The surface this binder covers on MntR, a bacterial transcriptional regulator, is mostly helical, with hydrophobic patches bordered by acidic and basic side chains. The starting design, a 73-residue minibinder, lays its second and third helices across that surface.

Target sequence: MAKAVARKQLPAGITPVIEDYLKTIYFMAQEQAQVKTTDVAKRLRVKPSSVTAMLKTLADLKLVEYRPYYGVALTPLGNQIALEVIRHHRLIELYLVKALGFSWDEVHEEAEVLEHVLSEKLEARIAAHLGDPTLDPHGDPIPALDGTLPETATMTLADAPLRKRLRVVRVRDQDAERLRYIATLGLVPGAHLRLIERAPFEGPVTVRIGKRVHALDSRLARTILVEEAPRHPS

Starting binder: SAADRYAASLSPEERRDHLWILAELLPRLIAQLAEFERNGSGAFSEYNQRRRRKLRRAIRRAYRFLARFLRQQ

Co-folded model of the target and the binder:
């Protein structure tokens, strides 16, 4: 059985360090308008001088555009490489959970290692084994082979309508302690709940999951993406 | 354990997939560890040290899973 192959050949000199930087810059660009070197250093837990040196390397490889007043931006090639690494990461997380019994709070650190060692052949076998998935254990979209991202829900639990049946679609947080806490409340992808109360002035939200009621601070509620769960699925 | 129960529940085809995947991952992990060991004193030595520790853990886990799936046969 011949499989469709749309393979981008990676440029020479792409190391795990470079891949980590590209992925980090990609995510920061989704979160903020300007990606600063000091923010990159904090996120990667490296010295600012190391970031400056790496940015010169990435610019020489045509993977980023570095500008003192505007920060760092990925070129189209840099963006493509970042999305390929993200695809490896999210496929691995799902494999670890479904096949090897990892919990969803454990998989991020493991995937950070394994994402750099996947070949195209290995990636394809993992994807096929999992049934060509579109979502990882946190509900994060898995980039397609052509680099496109599946659309995902945008409504947070903090903004959800009161007293409607809701379903958790995605949890954007990757912090292990917060993920464990969210799981103790039952707020994992696929879970059903109702928002009972929202305190004013960005106060906590109160949710009902089955017979249990929990209060969450609004910052945590903003990491949990939900959709209305209609009586008839569409 | 949950890992033991999962391994025991696999069909022969699922077991072969896991064995193949682990057998492909393991040499790649070992090669990457060797690369980081050669470059431990480089410009990114703190990063390399963190990566080496994580790679060693991943290799040990891969060996344990491989052994587990082989013993279920």
């Amino acid at each position: 059985m011949a499989k469709a192959v749309a393979r981008k050949q990676l440029p020479a000199g792409i190391t795990p360090v470079i891949e980590d930087y590209l992925k980090t810059i990609y995510f920061m660009a989704q979160e903020q308008a300007q990606v600063k070197t000091t923010d990159v250093a904090k996120r990667l837990r490296v010295k600012p001088s190391s970031v400056t040196a790496m940015l010169k390397t990435l610019a020489d490889l045509k993977l980023v555009e570095y500008r003192p007043y505007y920060g760092v931006a990925l070129t189209p090639l840099g963006n493509q490489i970042a999305l390929e690494v993200i695809r490896h990461h999210r496929l691995i997380e799902l494999y670890l959970v479904k096949a090897l019994g990892f919990s969803w709070d454990e998989v991020h650190e493991e995937a950070e290692v394994l994402e750099h060692v996947l070949s195209e052949k290995l990636e394809a076998r993992i994807a096929a084994h999992l049934g060509d998935p579109t979502l990882d254990p946190h509900g994060d979209p898995i980039p397609a082979l052509d680099g496109t991202l599946p659309e995902t829900a945008t409504m947070t639990l903090a903004d959800a309508p009161l007293r409607k049946r809701l379903r958790v679609v995605r949890v954007r947080d990757q912090d292990a302690e917060r993920l464990r806490y969210i799981a103790t409340l039952g707020l994992v992808p696929g879970a059903h709940l109702r928002l009972i109360e929202r305190a004013p002035f960005e106060g906590p939200v109160t949710v009902r999951i089955g017979k249990r009621v929990h209060a969450l601070d609004s910052r945590l509620a903003r990491t949990i993406l939900v959709e209305e769960a209609p009586r008839h699925p569409s | 354990s949950a890992a033991d129960r999962y391994a025991a529940s696999l069909s022969p085809e699922e077991r072969r997939d896991h064995l193949w995947i682990l057998a492909e991952l393991l040499p790649r992990l070992i090669a990457q560890l060797a690369e980081f060991e050669r470059n431990g004193s480089g410009a990114f030595s703190e990063y390399n040290q963190r990566r080496r520790r994580k790679l060693r853990r991943a290799i040990r886990r891969a060996y344990r899973f491989l052994a587990r799936f082989l013993r279920q046969q």

All structures here are predicted, and each outcome comes from comparing computed interfaces, not from measurement. Replacements are always in the binder, and the starting design is the first running best.

The first candidate, H18N + R51M, makes the modelled interaction stronger. On helix 2, the smaller asparagine keeps the hydrogen bond to target Y95 and trades packing on A99 and H129 for a hydrogen bond to H129. On helix 3, methionine gives up arginine's bond to the backbone of target E112. Either replacement could be responsible, and both enter the running best.

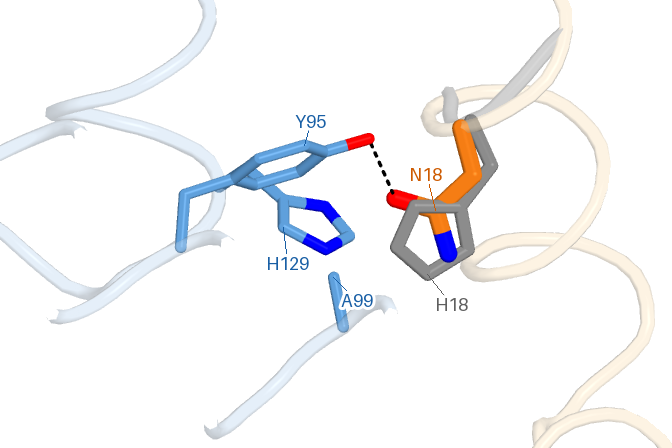
H18N beside target Y95, A99 and H129, with the old side chain gray, the new one orange and target residues blue. These views use one predicted model apiece and draw its polar contacts as dashes; the description keeps to bonds found in a majority of the models.

I21Y + L22E + F44M + Y47S has a large negative predicted effect. The binder can no longer be placed reliably, so only the old contacts offer clues. Binder I21 sat among target Y95, L122 and I126, where tyrosine may be too bulky, and serine probably cannot reach target V17 and D20 as binder Y47 did.

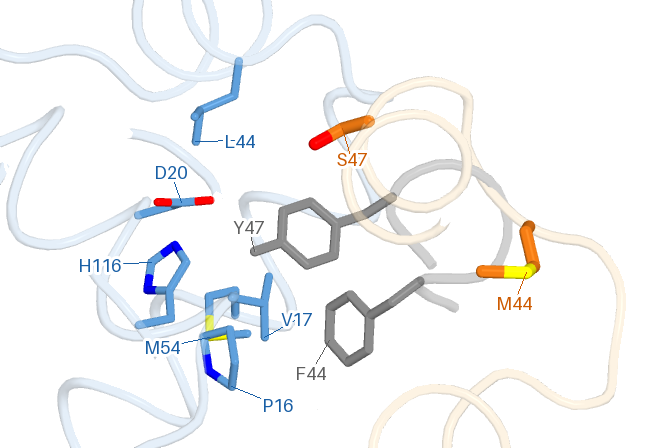
Y47S and F44M laid onto the earlier pose, near target V17, D20 and M54.

With N18H + W20Y + M51I + Q72S, the modelled interaction gets much weaker. Tryptophan on helix 2 covered target K121, L122 and R125, whereas tyrosine's smaller ring reaches only R125. The restored histidine loses the hydrogen bond to target H129, and neither new helix 3 residue makes a lasting contact.

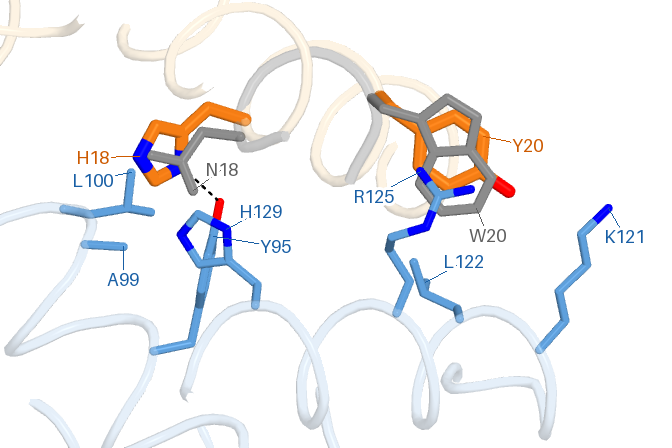
N18H and W20Y with target Y95, K121, L122, R125 and H129.

For N18T + I21V + F36V + L55I, the predicted effect is negative. Valine at binder position 21 no longer reaches target R125 or H129, valine at 36 leaves target P16, and isoleucine only grazes target V113. Threonine keeps the bond to target Y95 but not to H129. Several small losses plausibly add up.

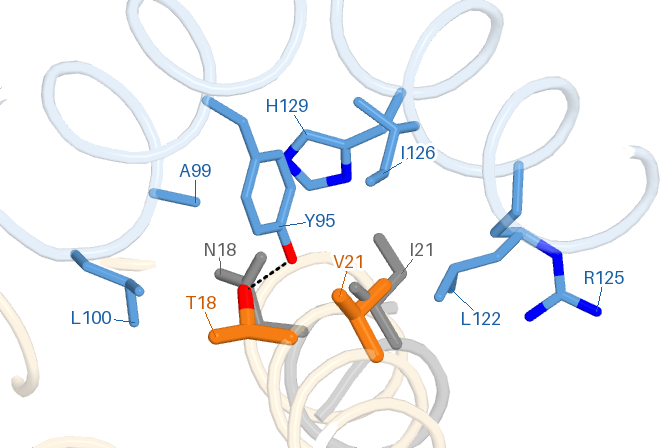
I21V and N18T among target Y95, L100, L122, I126 and H129.

A3V + F44Q leaves the modelled interaction about the same. In the loop before helix 3, phenylalanine lay against target M54. Glutamine retains that contact, touches target V17, and hydrogen-bonds to target Y21 and the S50 backbone. Binder position 3 stays off the interface, and the contacts do not explain the lack of gain.

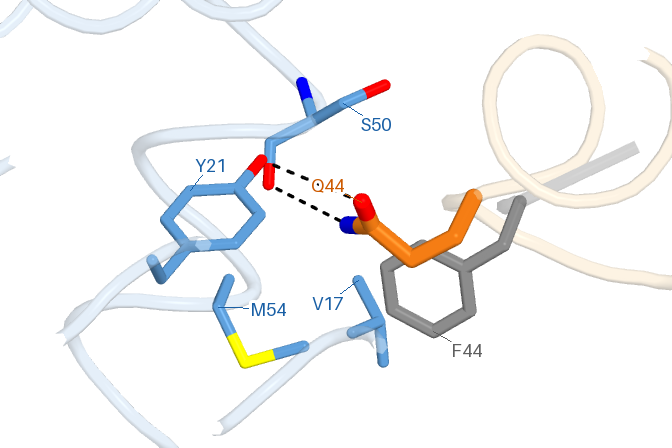
F44Q beside target V17, Y21, S50 and M54.

E46A + Y47E weakens the modelled interaction. Binder E46 only brushed the target, but Y47, early in helix 3, hydrogen-bonded to target D20 and the backbone of P16 and V17. Glutamate keeps only the packing on target V17, and its charge probably sits poorly near D20.

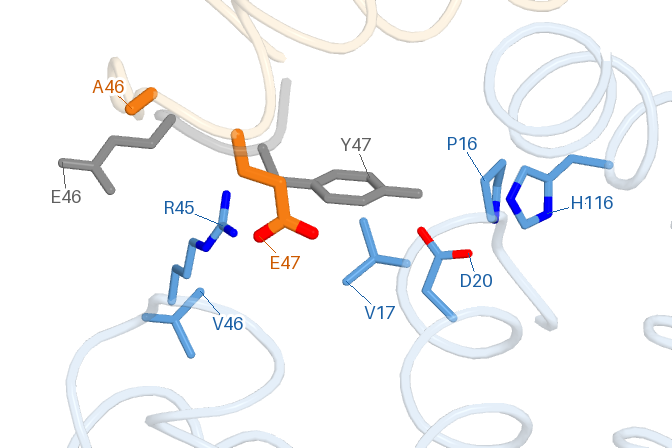
Y47E and E46A near target P16, V17, D20 and R45.

The candidate N18S + Y47K + K54P + R57K is predicted to interact far more weakly. Lysine at binder position 47 forms a salt bridge with target D20, yet the binder shifts, and its I21 leaves target L122. Proline lacks the backbone hydrogen a helix relies on, so it may distort helix 3.

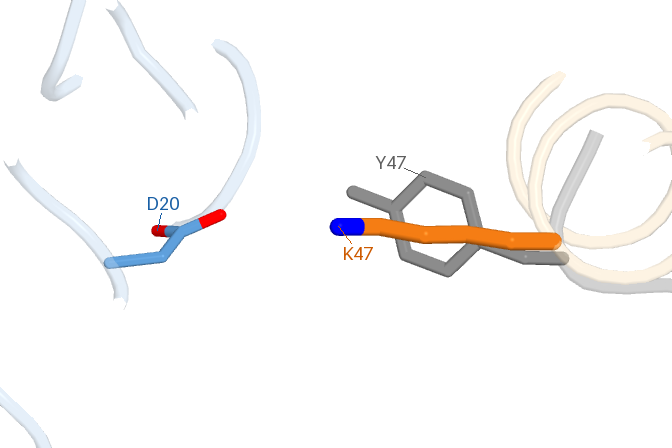
Y47K and target D20, with the old binder laid onto the new pose.

N18H + W20Y + K54R + F65Y has a negative predicted effect. On helix 3, arginine gains a salt bridge to target E109 and tyrosine bonds to the backbone of target L100. Helix 2, however, again loses its packing from position 20 on target K121 and L122 and its bond from position 18 to H129. Those losses may outweigh the gains.

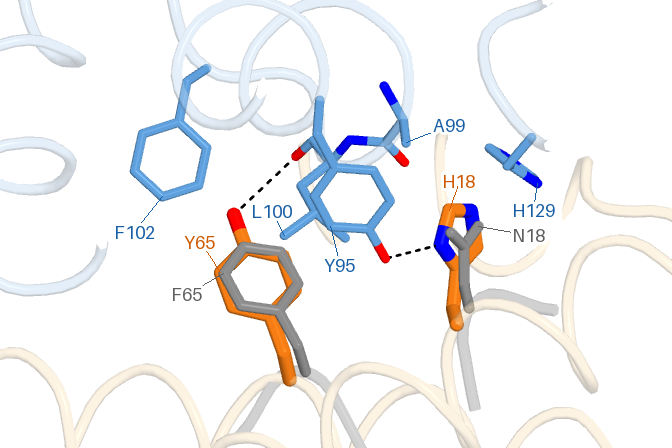
N18H and F65Y with target Y95, L100, F102 and H129.

F44Q + Q49R is roughly neutral in the prediction. Glutamine again bonds to target Y21 and the S50 backbone, while the new arginine finds no stable partner. Perhaps the added hydrogen bonds only compensate for losing the aromatic ring.

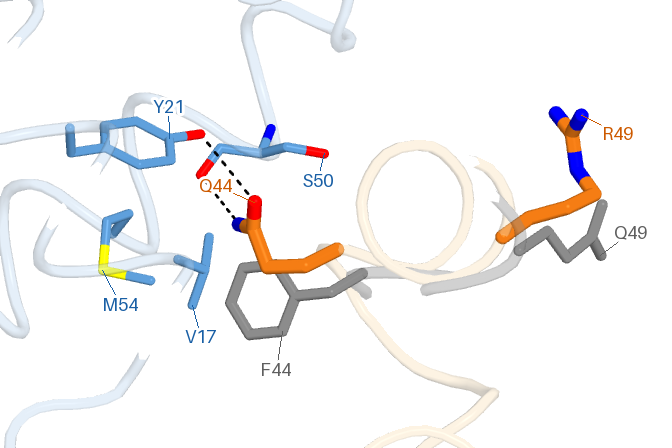
F44Q and Q49R, shown with target V17, Y21, S50 and M54.

After E46S + R50K, the modelled interaction is essentially unchanged. Binder R50 stood close to the like-charged target R45, and neither new side chain engages the target. That possible repulsion seems to cost little.

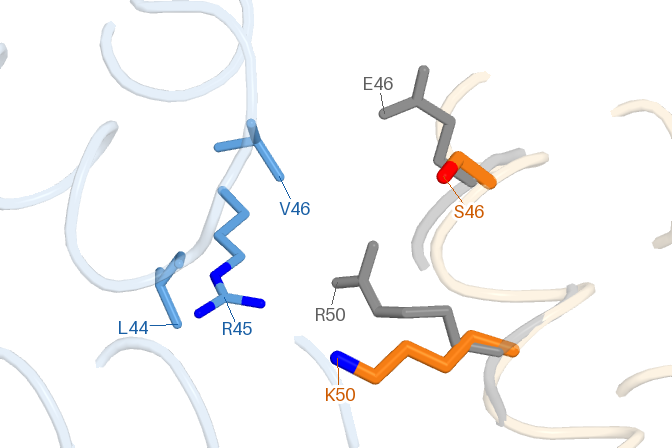
R50K and E46S near target L44, R45 and V46.

D17S + K54R + F65Y + F69K makes the modelled interaction much weaker. Serine on helix 2 cannot keep aspartate's salt bridge to target R125, and lysine near the end of helix 3 abandons phenylalanine's hydrophobic contact with target L100. The new arginine pairs with target E109 and E112, apparently without making up the difference.

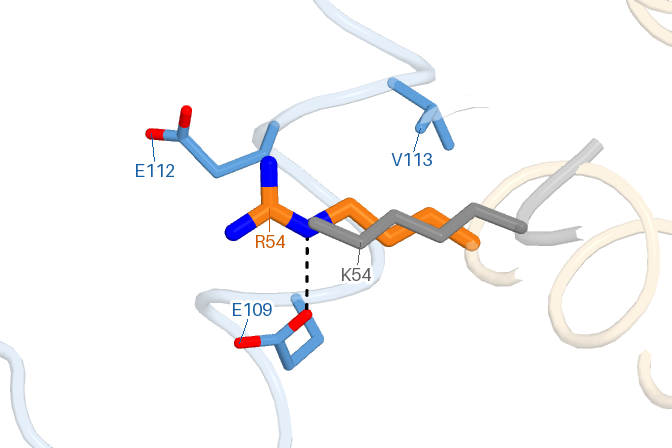
K54R beside target E109, E112 and V113.

L22Y + R57K brings no clear predicted change. Tyrosine on helix 2 rests against target Y95 and L100, which leucine only skimmed, and binder position 57 remains marginal. There seems to be room for a ring at position 22, but little reward.

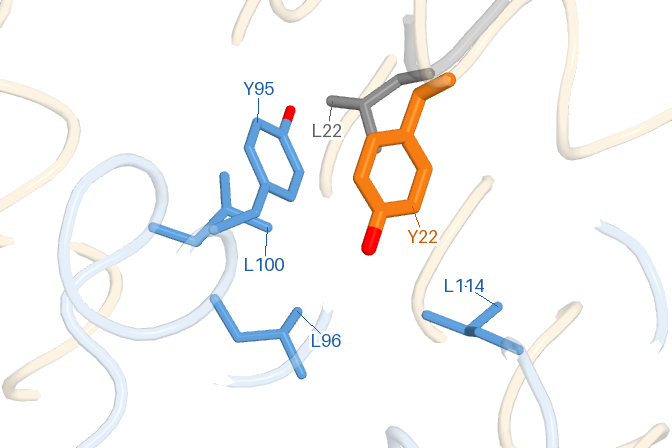
L22Y among target Y95, L96, L100 and L114.

With L10V + E14D + I21L + F65W, the modelled interaction holds about level. Leucine keeps target Y95 and I126, though it reaches fewer neighbours than isoleucine. Aspartate still meets target H129, and tryptophan still covers target L100 and F102. Preserving each side chain's character may explain the tolerance.

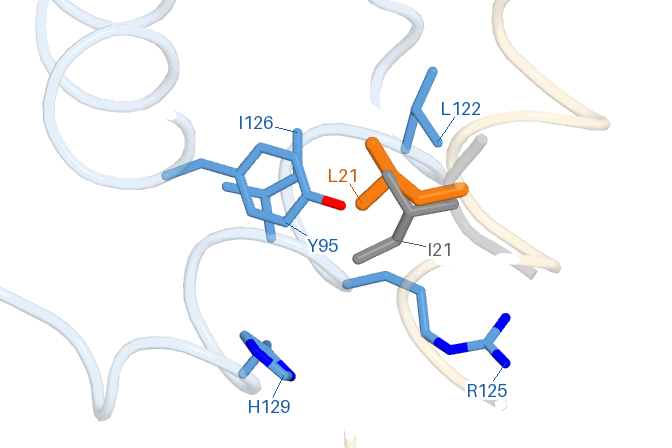
I21L with target Y95, L122, R125, I126 and H129.

The predicted effect of R28F + M51N is strongly negative. Arginine on helix 2 lay along target V117 and hydrogen-bonded to its backbone. Phenylalanine cannot donate that bond and settles against target S119 and L122. Binder position 51 makes little contact before or after, so the lost arginine is the likelier cause, though it is not tested alone.

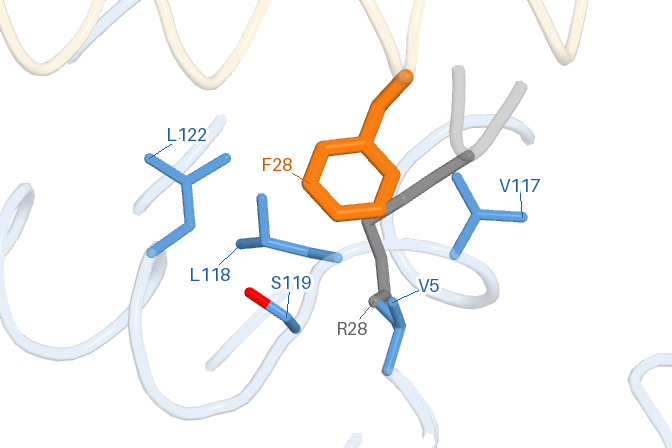
R28F beside target V117, S119 and L122.

F36Y + Y47N + R61F + F69I gives a weaker modelled interaction. Binder positions 36, 47 and 69 all lose their hold on the target, and the pose moves. Phenylalanine at 61 suits the hydrophobic target L100 and F102 but forfeits the salt bridge to E110.

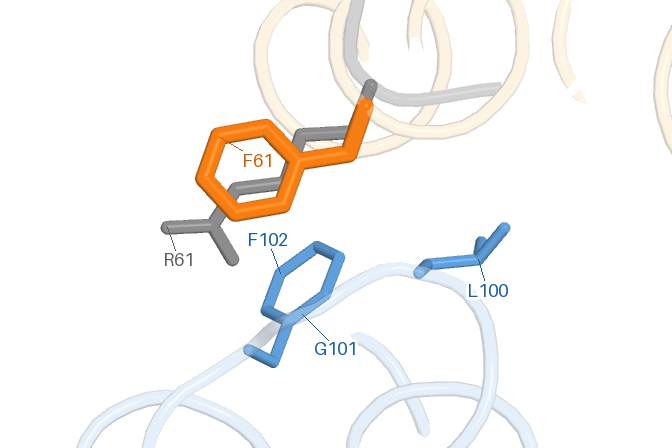
R61F near target L100, G101 and F102, with the old binder laid onto the new pose.

For R15L + F44Q + A58S + R64G, the predicted effect is positive. On helix 3, serine adds a hydroxyl that hydrogen-bonds to target E110, which alanine scarcely reached. Glutamine lies against target V17 and M54, and binder positions 15 and 64 remain out of contact. Since earlier candidates with F44Q were neutral, the serine is a plausible contributor, but nothing isolates it. All four replacements join the running best.

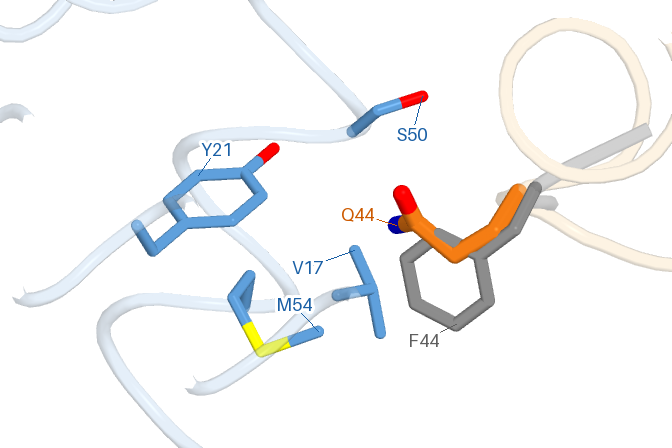
F44Q with target V17, Y21, S50 and M54.

S41D + K54R makes little predicted difference to this new running best. The loop aspartate does not engage the target. Arginine, like lysine before it, leans on target V113 while sitting near the positive target R45.

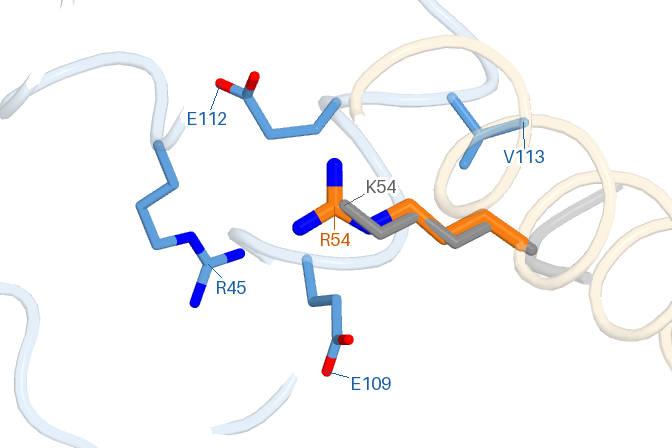
K54R among target R45, E109, E112 and V113.

With Y6E + N18Y + Q44N + S58N, the modelled interaction becomes far weaker. No dependable pose emerges, so the new contacts are unknown. On helix 1, binder Y6 covered target A99, L100 and G101 and bonded to the nearby backbone, a role glutamate is unlikely to fill. Tyrosine at binder position 18 may also crowd target Y95.

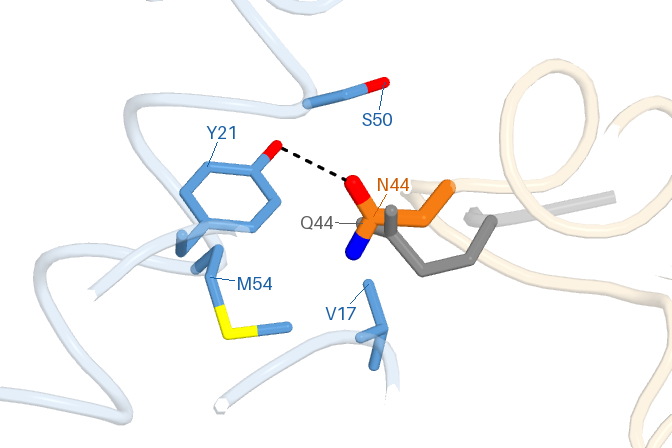
Q44N with target V17, Y21, S50 and M54.

The best design overall carries R15L + H18N + F44Q + R51M + A58S + R64G, and its modelled interaction is much stronger than that of the starting design, with a confidently predicted interface.

Final binder: SAADRYAASLSPEELRDNLWILAELLPRLIAQLAEFERNGSGAQSEYNQRMRRKLRRSIRRAYGFLARFLRQQ

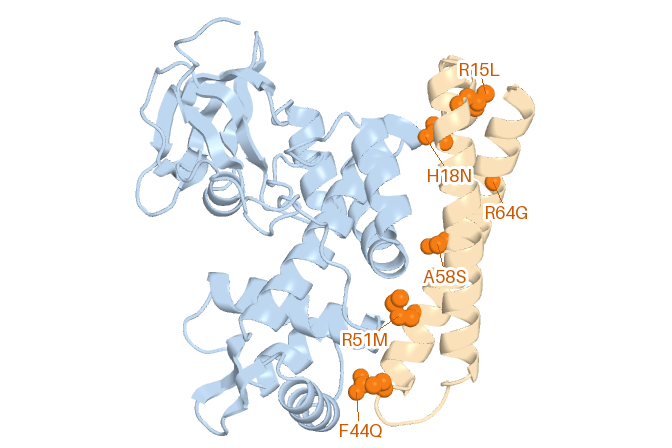
The final complex, with the target pale blue, the binder pale orange and side chains that differ from the start as orange spheres.

Because the replacements came in groups, what this target wants at each position is an inference. On binder helix 2, the predictions favor isoleucine or leucine at 21 against target Y95 and I126, and a broad tryptophan at 20. Around them they favor polar partners: aspartate at 17 for target R125, asparagine at 18 for target Y95, and arginine at 28 for the backbone of target V117.

On helix 3, they favor tyrosine at 47 facing target V17 and D20, with serine at 58 and arginine at 61 addressing target E110. Aromatic side chains at binder positions 6, 65 and 69 cover the patch around target L100. Binder position 44 accepts phenylalanine or glutamine, and 54 accepts lysine or arginine. The predictions argue against shrinking the contacting rings at 20, 36 and 47, putting charges at 6, 47 or 69, placing tyrosine at 18 or 21 or phenylalanine at 28, and introducing proline within helix 3.